Student: The target is a RelE/ParE family toxin from a type II toxin-antitoxin system of Hyphomicrobiales: MKEVVFLGSTLADLRNFPEDVKQEVGFSIYTAQGGGRAINVTPLISYRGASVLEVISNDDGDTFRAVYTTRFGDTIYVLHAFKKKSVRGRATPKKETDLIESRLKLAEQHYLSETKRKTVAQNVRQQT

The starting binder is an antibody Fv: VH: EVQLVESGGGLVQPGGSLRLSCAASGFTIIDYHMHWVRQAPGKGLEWVASINAYLGVTYYADSVKGRFTISADTSKNTAYLQMNSLRAEDTAVYYCARDRVSYFDYWGQGTLVTVSS VL: DIQMTQSPSSLSASVGDRVTITCRASQRVSDDDSLAWYQQKPGKAPKLLIYSASTLASGVPSRFSGSRSGTDFTLTISSLQPEDFATYYCQQLYSGLRFTFGQGTKVEIK

Predicted structure:
């Protein structure tokens, strides 16, 4: 089962979504923790990889999106969560995609740092 | 070693309240989904509630919705079930269980709740 | 709502018998691999046997197997042993982190 890490404000942003949206996003992440993918999860085209995924959930005419990656071993990184108003339905604004890209770099840095920390901690326990 | 220890069961009158606790050790509950499953005497297993502790998202069986509240305190590594407006049909052994995505790999020993006059 | 119907409710068998227990979902769900089987002995918590319909849990003997055909799921014990007399439950996940159990099958010694 994969771990989940929420980058930046994503956890707080998700907690503010409507309850039915939170339930759908939560189930999508839960499925990803098991190595699967929920039906409402699609790859982001702009990243060309299936490892950057988007959950799209609708509530009362508004669209909510959560973006996460499975690119880094046993860890899921939640990169962004945002509301897209119905009048903006055609494309993800550049602001949102720029934040996703920035947080993908943070996810890599976090993954490499956590891998080193866990290795050091394991070696200390073995020596004591 | 993974352990789940339920507590807080007992005898309560109809309409009363109880709070069950599930103390976890050997893992951190924020990393897992936690569940309550009950079993009435001589009966089968019934799923009661689920929590995703990191989003605060909860799910309930129809039989308990509006009366029961599942919660988690990650600082105490403990899940809870607040049971209000208890009925005779809520009499059961209550298990907490760790979810390993679609299946429960560890269960507690259970705590007995008896709802009787 | 998904309902799980187990059959039979109980059975009597001898050591060495092949035992088959069936669990049927009332409707098909989006992920048909989310079924698990549990063994429960009197006074004990359930123990996981099989997950994802057919994957044996760690430490479970190879005489246990699971399979699926449509909405029908089967637990098979190829050669019943004395320690296998217990009650068996199926369990399925459906969307929204909700779960349902079959009513149980008690396997008794003949």
């Amino acid at each position: 089962m994969k771990e989940v890490v929420f980058l930046g404000s994503t956890l707080a942003d998700l907690r503010n979504f409507p309850e039915d949206v939170k339930q759908e996003v939560g189930f999508s992440i839960y499925t990803a923790q098991g190595g699967g993918r929920a039906i409402n999860v699609t790859p982001l085209i702009s990243y060309r990889g299936a490892s950057v995924l988007e959950v799209i959930s609708n509530d009362d005419g508004d669209t909510f999106r959560a973006v996460y990656t499975t690119r880094f071993g046993d860890t899921i990184y939640v990169l962004h969560a945002f509301k897209k108003k119905s009048v903006r339905g055609r494309a993800t604004p550049k602001k949102e995609t720029d934040l996703i890209e920035s947080r993908l770099k943070l996810a890599e840095q976090h993954y490499l740092s956590e891998t080193k920390r866990k290795t050091v901690a394991q070696n200390v326990r073995q020596q004591t | 070693e993974v352990q789940l220890v339920e507590s807080g069961g007992g005898l309560v009158q109809p309409g009363g309240s109880l709070r069950l606790s599930c103390a976890a050790s050997g893992f951190t509950i924020i990393d897992y989904h936690m569940h309550w499953v009950r079993q009435a005497p001589g009966k089968g297993l019934e799923w009661v509630a689920s929590i995703n502790a990191y989003l605060g998202v909860t799910y309930y069986a129809d039989s308990v919705k509006g009366r029961f509240t599942i919660s988690a305190d990650t600082s105490k590594n403990t899940a809870y079930l607040q049971m209000n407006s208890l009925r005779a049909e809520d009499t059961a052994v209550y298990y907490c269980a760790r979810d390993r995505v679609s299946y429960f790999d560890y269960w507690g020993q259970g705590t007995l709740v008896t709802v009787s006059s | 709502d998904i309902q799980m119907t187990q059959s039979p409710s109980s059975l009597s068998a001898s050591v060495g018998d092949r035992v088959t227990i069936t669990c049927r979902a009332s409707q098909r769900v989006s992920d048909d691999d989310s079924l698990a089987w549990y063994q429960q002995k009197p006074g004990k918590a359930p123990k996981l046997l099989i997950y994802s319909a057919s994957t044996l849990a760690s430490g479970v003997p190879s005489r246990f197997s699971g399979s699926r055909s449509g909405t029908d799921f089967t637990l098979t014990i190829s050669s019943l042993q004395p320690e296998d007399f217990a009650t068996y439950y199926c369990q399925q996940l459906y969307s929204g982190l909700r779960f349902t159990f079959g009513q149980g099958t008690k396997v008794e010694i003949k």

Where do they meet?

Tutor: On a mostly helical face of the toxin. Binder residues carry H: or L: for the heavy or light chain, each numbered sequentially, and target residues have no prefix. CDR-H2 lies against F6, L14, R15, K22 and Q23. CDR-H1, CDR-H3 and CDR-L3 gather around Y30, between them also reaching M1, F27, Q33 and G34. All structures and binding changes here are computed, not measured, and reflect a model's view of each interface.

Student: The first variant combines H:Y54L and L:L93W. H:Y54 rests on F6, with a backbone hydrogen bond to R15, and L:L93 touches Y30. Is binding diminished?

Tutor: Yes, predicted binding is greatly diminished, and the model finds no reliable placement for the antibody. Lost aromatic packing or crowding by tryptophan could be responsible, but the pair doesn't separate them.

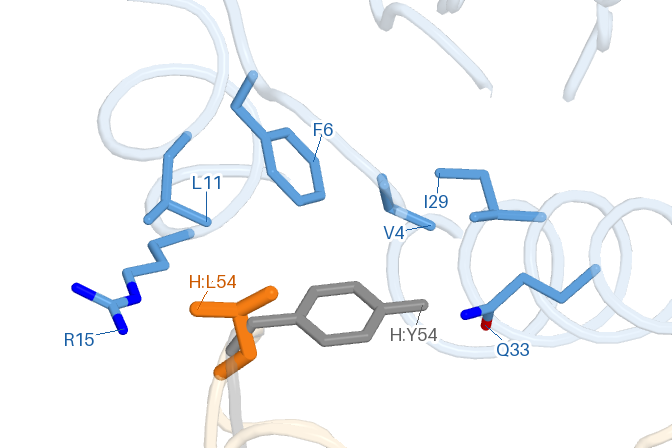
H:Y54L, with the old side chain gray, the new one orange, and target residues including F6, L11 and R15 blue. Only one of the repeated predictions is pictured each time, with dashes for its possible hydrogen bonds; a bond that most other predictions lack is treated as absent in the text.

Student: Next is L:F99V, where the phenylalanine only grazes Y30. Suppose I say it would impair recognition. True?

Tutor: True, recognition is predicted to suffer badly, with no convincing complex. So faint a contact doesn't explain that. Perhaps the ring supports the neighboring loops.

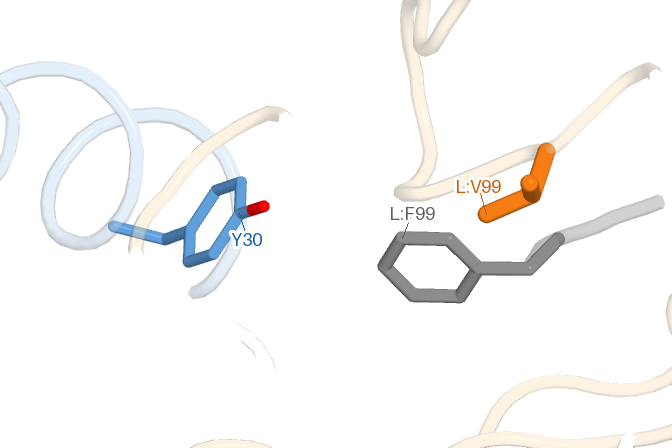
L:F99V beside target Y30.

Student: Now H:Y54E with H:L55I. The tyrosine contacts F6 and R15, and the leucine lies against L14. Should this be considered a gain-of-binding variant?

Tutor: Yes, it gains predicted binding and becomes the working design. H:E54 keeps the old contacts and adds L11, while H:I55 touches F6 as well as L14. Backbone hydrogen bonds appear from H:A53 to R15, H:G56 to K22 and H:T58 to E19. The whole loop seems to sit better, though neither replacement can take sole credit.

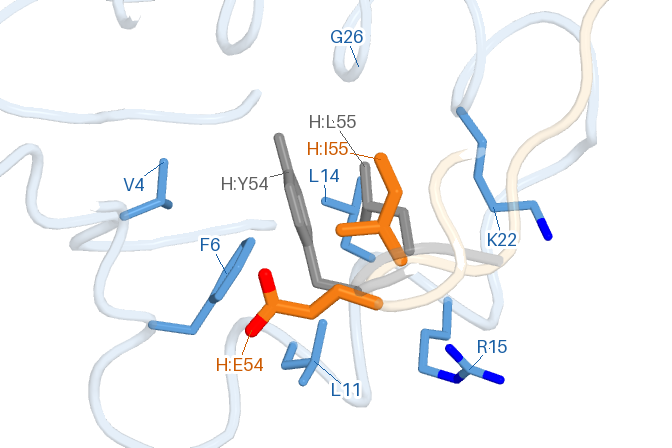
H:Y54E and H:L55I near target F6, L11, L14 and R15.

Student: Take H:I55S with L:G96E. The isoleucine meets F6 and L14, and the glycine brushes F27. Is binding diminished?

Tutor: Yes, sharply in the prediction, which gives no trustworthy arrangement. Serine probably covers the hydrophobic patch poorly, and glutamate may strain a loop that relies on glycine's flexibility. Either could be the cause.

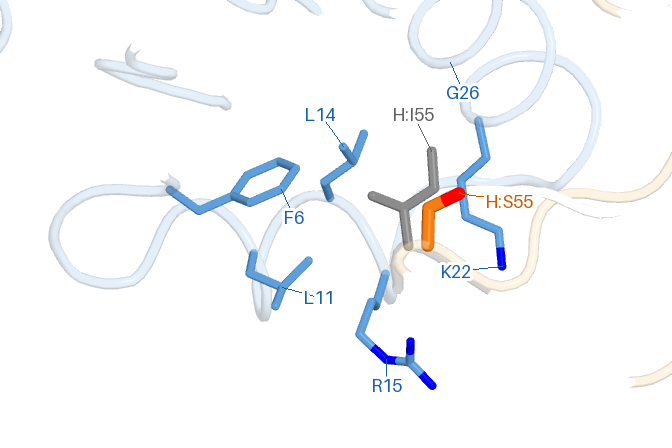
H:I55S overlaid on the earlier pose, near target F6, L11 and L14.

Student: H:V57 sits against K22 and Q23, and L:F99 skims Y30. H:V57Y with L:F99W would impair recognition. True?

Tutor: True, modelled recognition is much worse. H:Y57 touches L14, K22 and G26 and hydrogen-bonds to the L14 backbone, L:W99 presses on Y30, and CDR-L1 reaches F27, R37 and I39. But the backbone bonds from H:A53 to R15 and H:G56 to K22 vanish, as does the contact of H:E54 with L11. The added bulk may unseat CDR-H2, at a cost the new contacts can't repay.

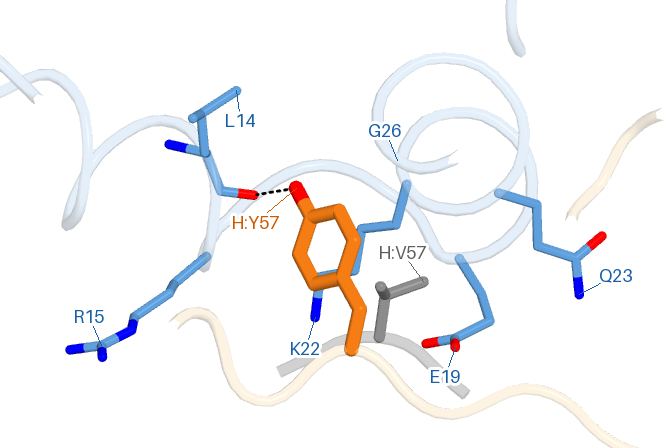
H:V57Y among target L14, K22, Q23 and G26.

Student: What about H:A53I with H:I55F? The alanine has a backbone bond to R15, and the isoleucine covers F6 and L14. Does this count as a gain of binding?

Tutor: No, it loses a great deal of predicted binding. H:F55 extends to K22, V25 and G26, but the antibody shifts. H:I53 hardly reaches R15, H:E54 leaves F6 and L11, and H:G56 loses its bond to K22. One or both side chains are probably too large.

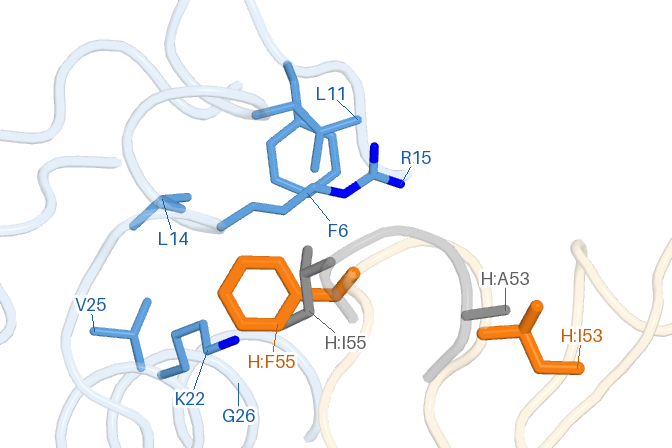
H:A53I and H:I55F near target F6, L14, R15 and V25.

Student: L:F99I changes the ring at the edge of Y30 again. Is binding diminished?

Tutor: Yes, computed binding falls steeply, and no dependable complex emerges. Neither isoleucine nor valine can stand in, suggesting that the ring's shape matters beyond its hydrophobicity.

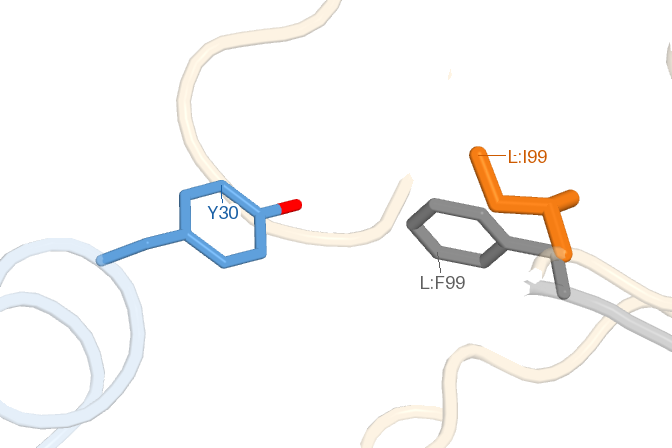
L:F99I beside target Y30.

Student: H:D99 lies against Y30 and hydrogen-bonds to it, while L:G96 just reaches F27. H:D99S with L:G96S would impair recognition. True?

Tutor: True, the expected impairment is severe, and the model can't place the antibody with confidence. Serine may be too short to accept the tyrosine's hydrogen bond, although losing the glycine could also matter.

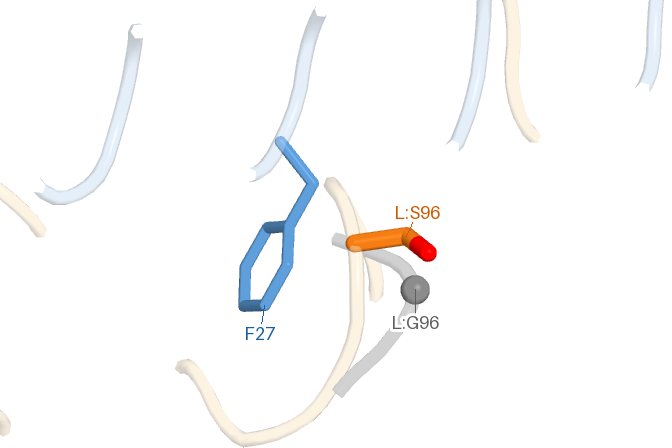
L:G96S overlaid on the earlier pose, beside target F27.

Student: L:L97 nestles against F27 and Y30. Should L:L97M be considered a gain-of-binding variant?

Tutor: Yes, it gains binding in the model and joins the working design. Methionine touches the same residues, so the contacts alone don't explain it. Its flexible, sulfur-containing chain may fit the aromatic rings better than branched leucine.

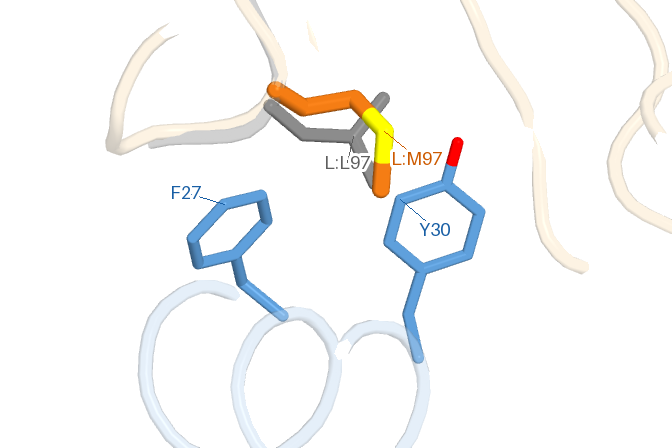
L:L97M with target F27 and Y30.

Student: L:Y94 makes only glancing contact with F27. Is binding diminished in the L:Y94F variant?

Tutor: No, predicted binding is about the same. Phenylalanine is equally peripheral, so the hydroxyl seems to contribute little. The working design keeps tyrosine.

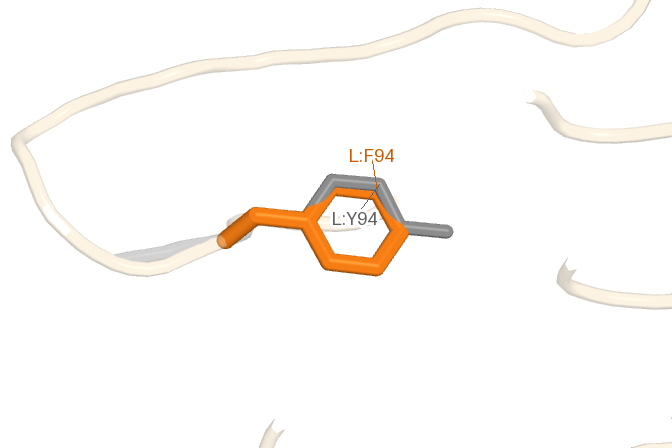
L:Y94F, with no target residue near enough to draw.

Student: L:L93 now touches both F27 and Y30. L:L93W alone would impair recognition. True?

Tutor: True, predicted recognition is far poorer, with no credible docking. Tryptophan probably overfills the space beside those rings. This could account for the first variant's result, so the effect of H:Y54L remains unknown.

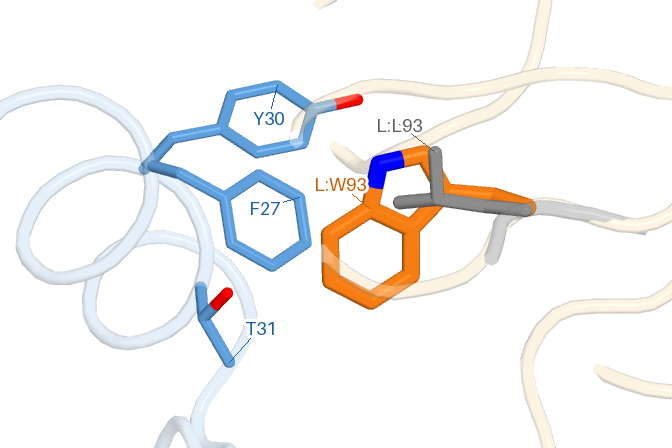
L:L93W overlaid on the earlier pose, near target F27, Y30 and T31.

Student: Consider H:H33Y with H:G56E. The histidine leans on Y30, and the glycine has a backbone bond to K22. Is this a gain-of-binding variant?

Tutor: Yes, it gains computed binding, and both replacements enter the working design. H:Y33 stays on Y30 and hydrogen-bonds to the G26 backbone. H:E56 keeps the K22 bond and lies along R15, forming a salt bridge, while H:I55 now reaches L11. Each replacement adds a polar interaction while preserving the old contact, which plausibly helps, but their shares are unknown.

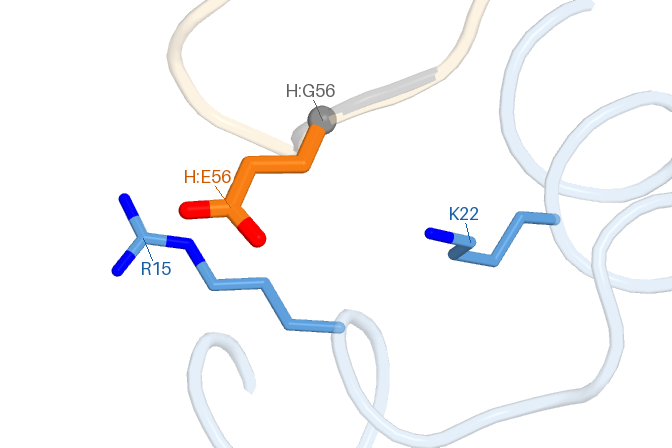
H:G56E with target R15 and K22.

Student: H:I55 now covers F6, L11 and L14. Is binding diminished with H:I55T?

Tutor: Yes, heavily in the model, which settles on no clear binding mode. Threonine is branched like isoleucine but smaller and polar, so this lone replacement suggests that the patch needs a substantial hydrophobic partner.

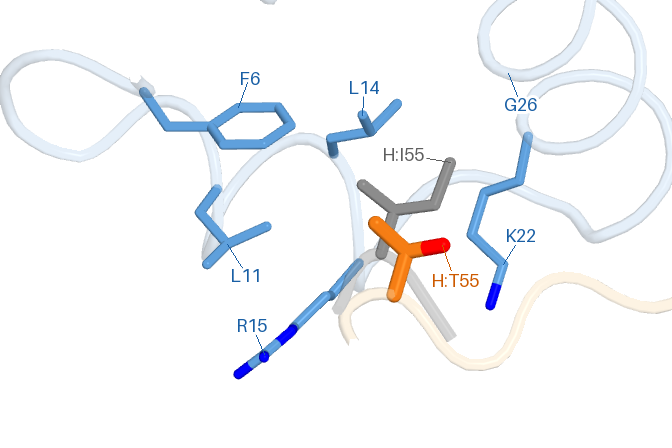
H:I55T overlaid on the earlier pose, near target F6, L11 and L14.

Student: H:Y59 rests on Q23 and hydrogen-bonds to the backbone of Q23 and F27. H:S102 has a backbone bond to Y30. H:Y59Q with H:S102T would impair recognition. True?

Tutor: Not true; predicted recognition stays roughly steady, and the working design is unchanged. H:Q59 still touches Q23 without those bonds, and H:T102 keeps its backbone bond. The H:Y33 bond to G26 also goes, along with the contacts of H:I55 with L11 and L:L93 with Y30. These interactions may be dispensable, though the contacts don't show why.

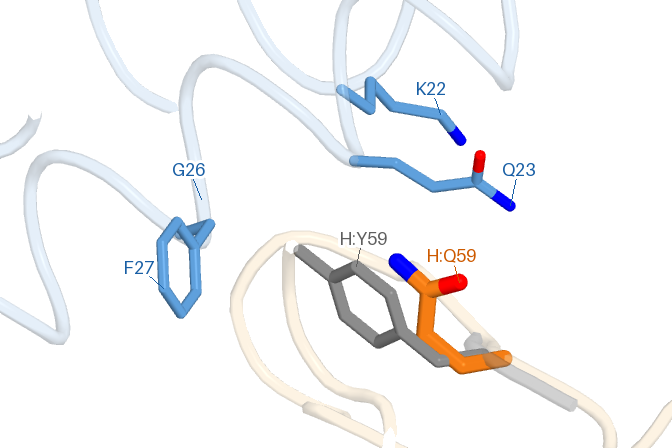
H:Y59Q near target Q23, G26 and F27.

Student: H:E54 contacts F6, L11 and R15, while L:D31 has no consistent target partner. Should H:E54K with L:D31R be considered a gain of binding?

Tutor: No, the predicted effect is about neutral, and neither is kept. H:K54 makes the same contacts despite its opposite charge, suggesting that this position works through its carbon chain and backbone. L:R31 reaches T31 and G34 and hydrogen-bonds to the G34 backbone. Opposing effects could also be cancelling.

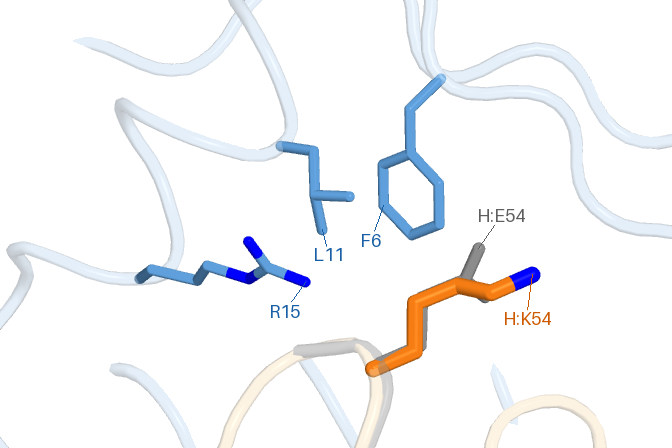
H:E54K with target F6, L11 and R15.

Student: L:S95 scarcely meets F27. Is binding diminished in the L:S95I variant?

Tutor: Yes, predicted binding is far weaker. Isoleucine picks up a contact with I39, which doesn't explain the loss. A bulky, branched residue might distort CDR-L3.

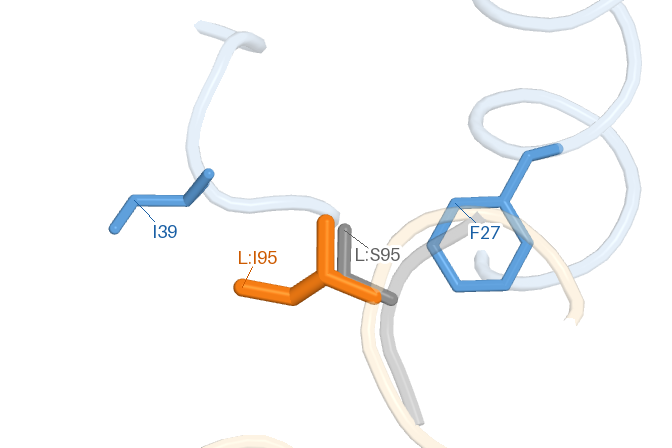
L:S95I with target F27 and I39.

Student: Which design is best overall?

Tutor: The working design with H:H33Y, H:Y54E, H:L55I, H:G56E and L:L97M. Its interface is confidently modelled, and its predicted binding is far better than at the start. Its sequence is: VH: EVQLVESGGGLVQPGGSLRLSCAASGFTIIDYYMHWVRQAPGKGLEWVASINAEIEVTYYADSVKGRFTISADTSKNTAYLQMNSLRAEDTAVYYCARDRVSYFDYWGQGTLVTVSS VL: DIQMTQSPSSLSASVGDRVTITCRASQRVSDDDSLAWYQQKPGKAPKLLIYSASTLASGVPSRFSGSRSGTDFTLTISSLQPEDFATYYCQQLYSGMRFTFGQGTKVEIK

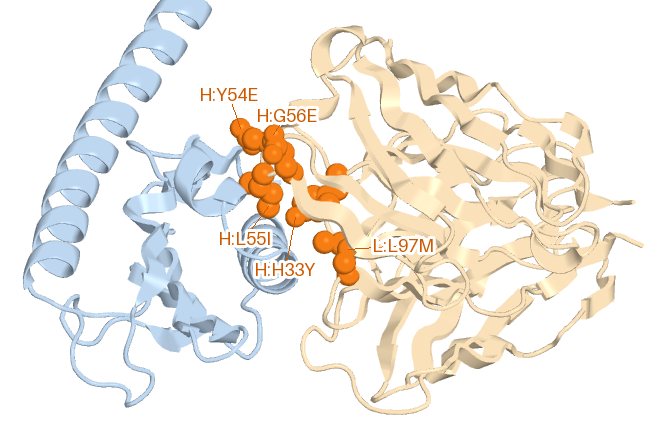
The whole final complex, with the target pale blue, the binder pale orange and the changed side chains as orange spheres.

Student: So what does this target want from a binder?

Tutor: The predictions favor a close fit in two areas. Over F6, L11 and L14, they favor a medium-sized aliphatic residue such as H:I55, in a loop that keeps its backbone bonds to R15, E19, K22 and Q23. Acidic H:E56 complements R15, while charge seems less important at H:54.

Around F27 and Y30, they favor flexible, hydrophobic L:M97, leucine at L:93 and phenylalanine at L:99. H:Y33 and H:D99 supply packing and hydrogen bonds there, though neither is tested alone, and nor is H:E56.

They argue against polar residues at H:55, tryptophan at L:93, smaller aliphatic residues at L:99 and isoleucine at L:95. Paired replacements also cast doubt on extra bulk at H:53, H:55 and H:57, and on giving up L:G96. Above all, they favor added contacts that leave the existing loops seated.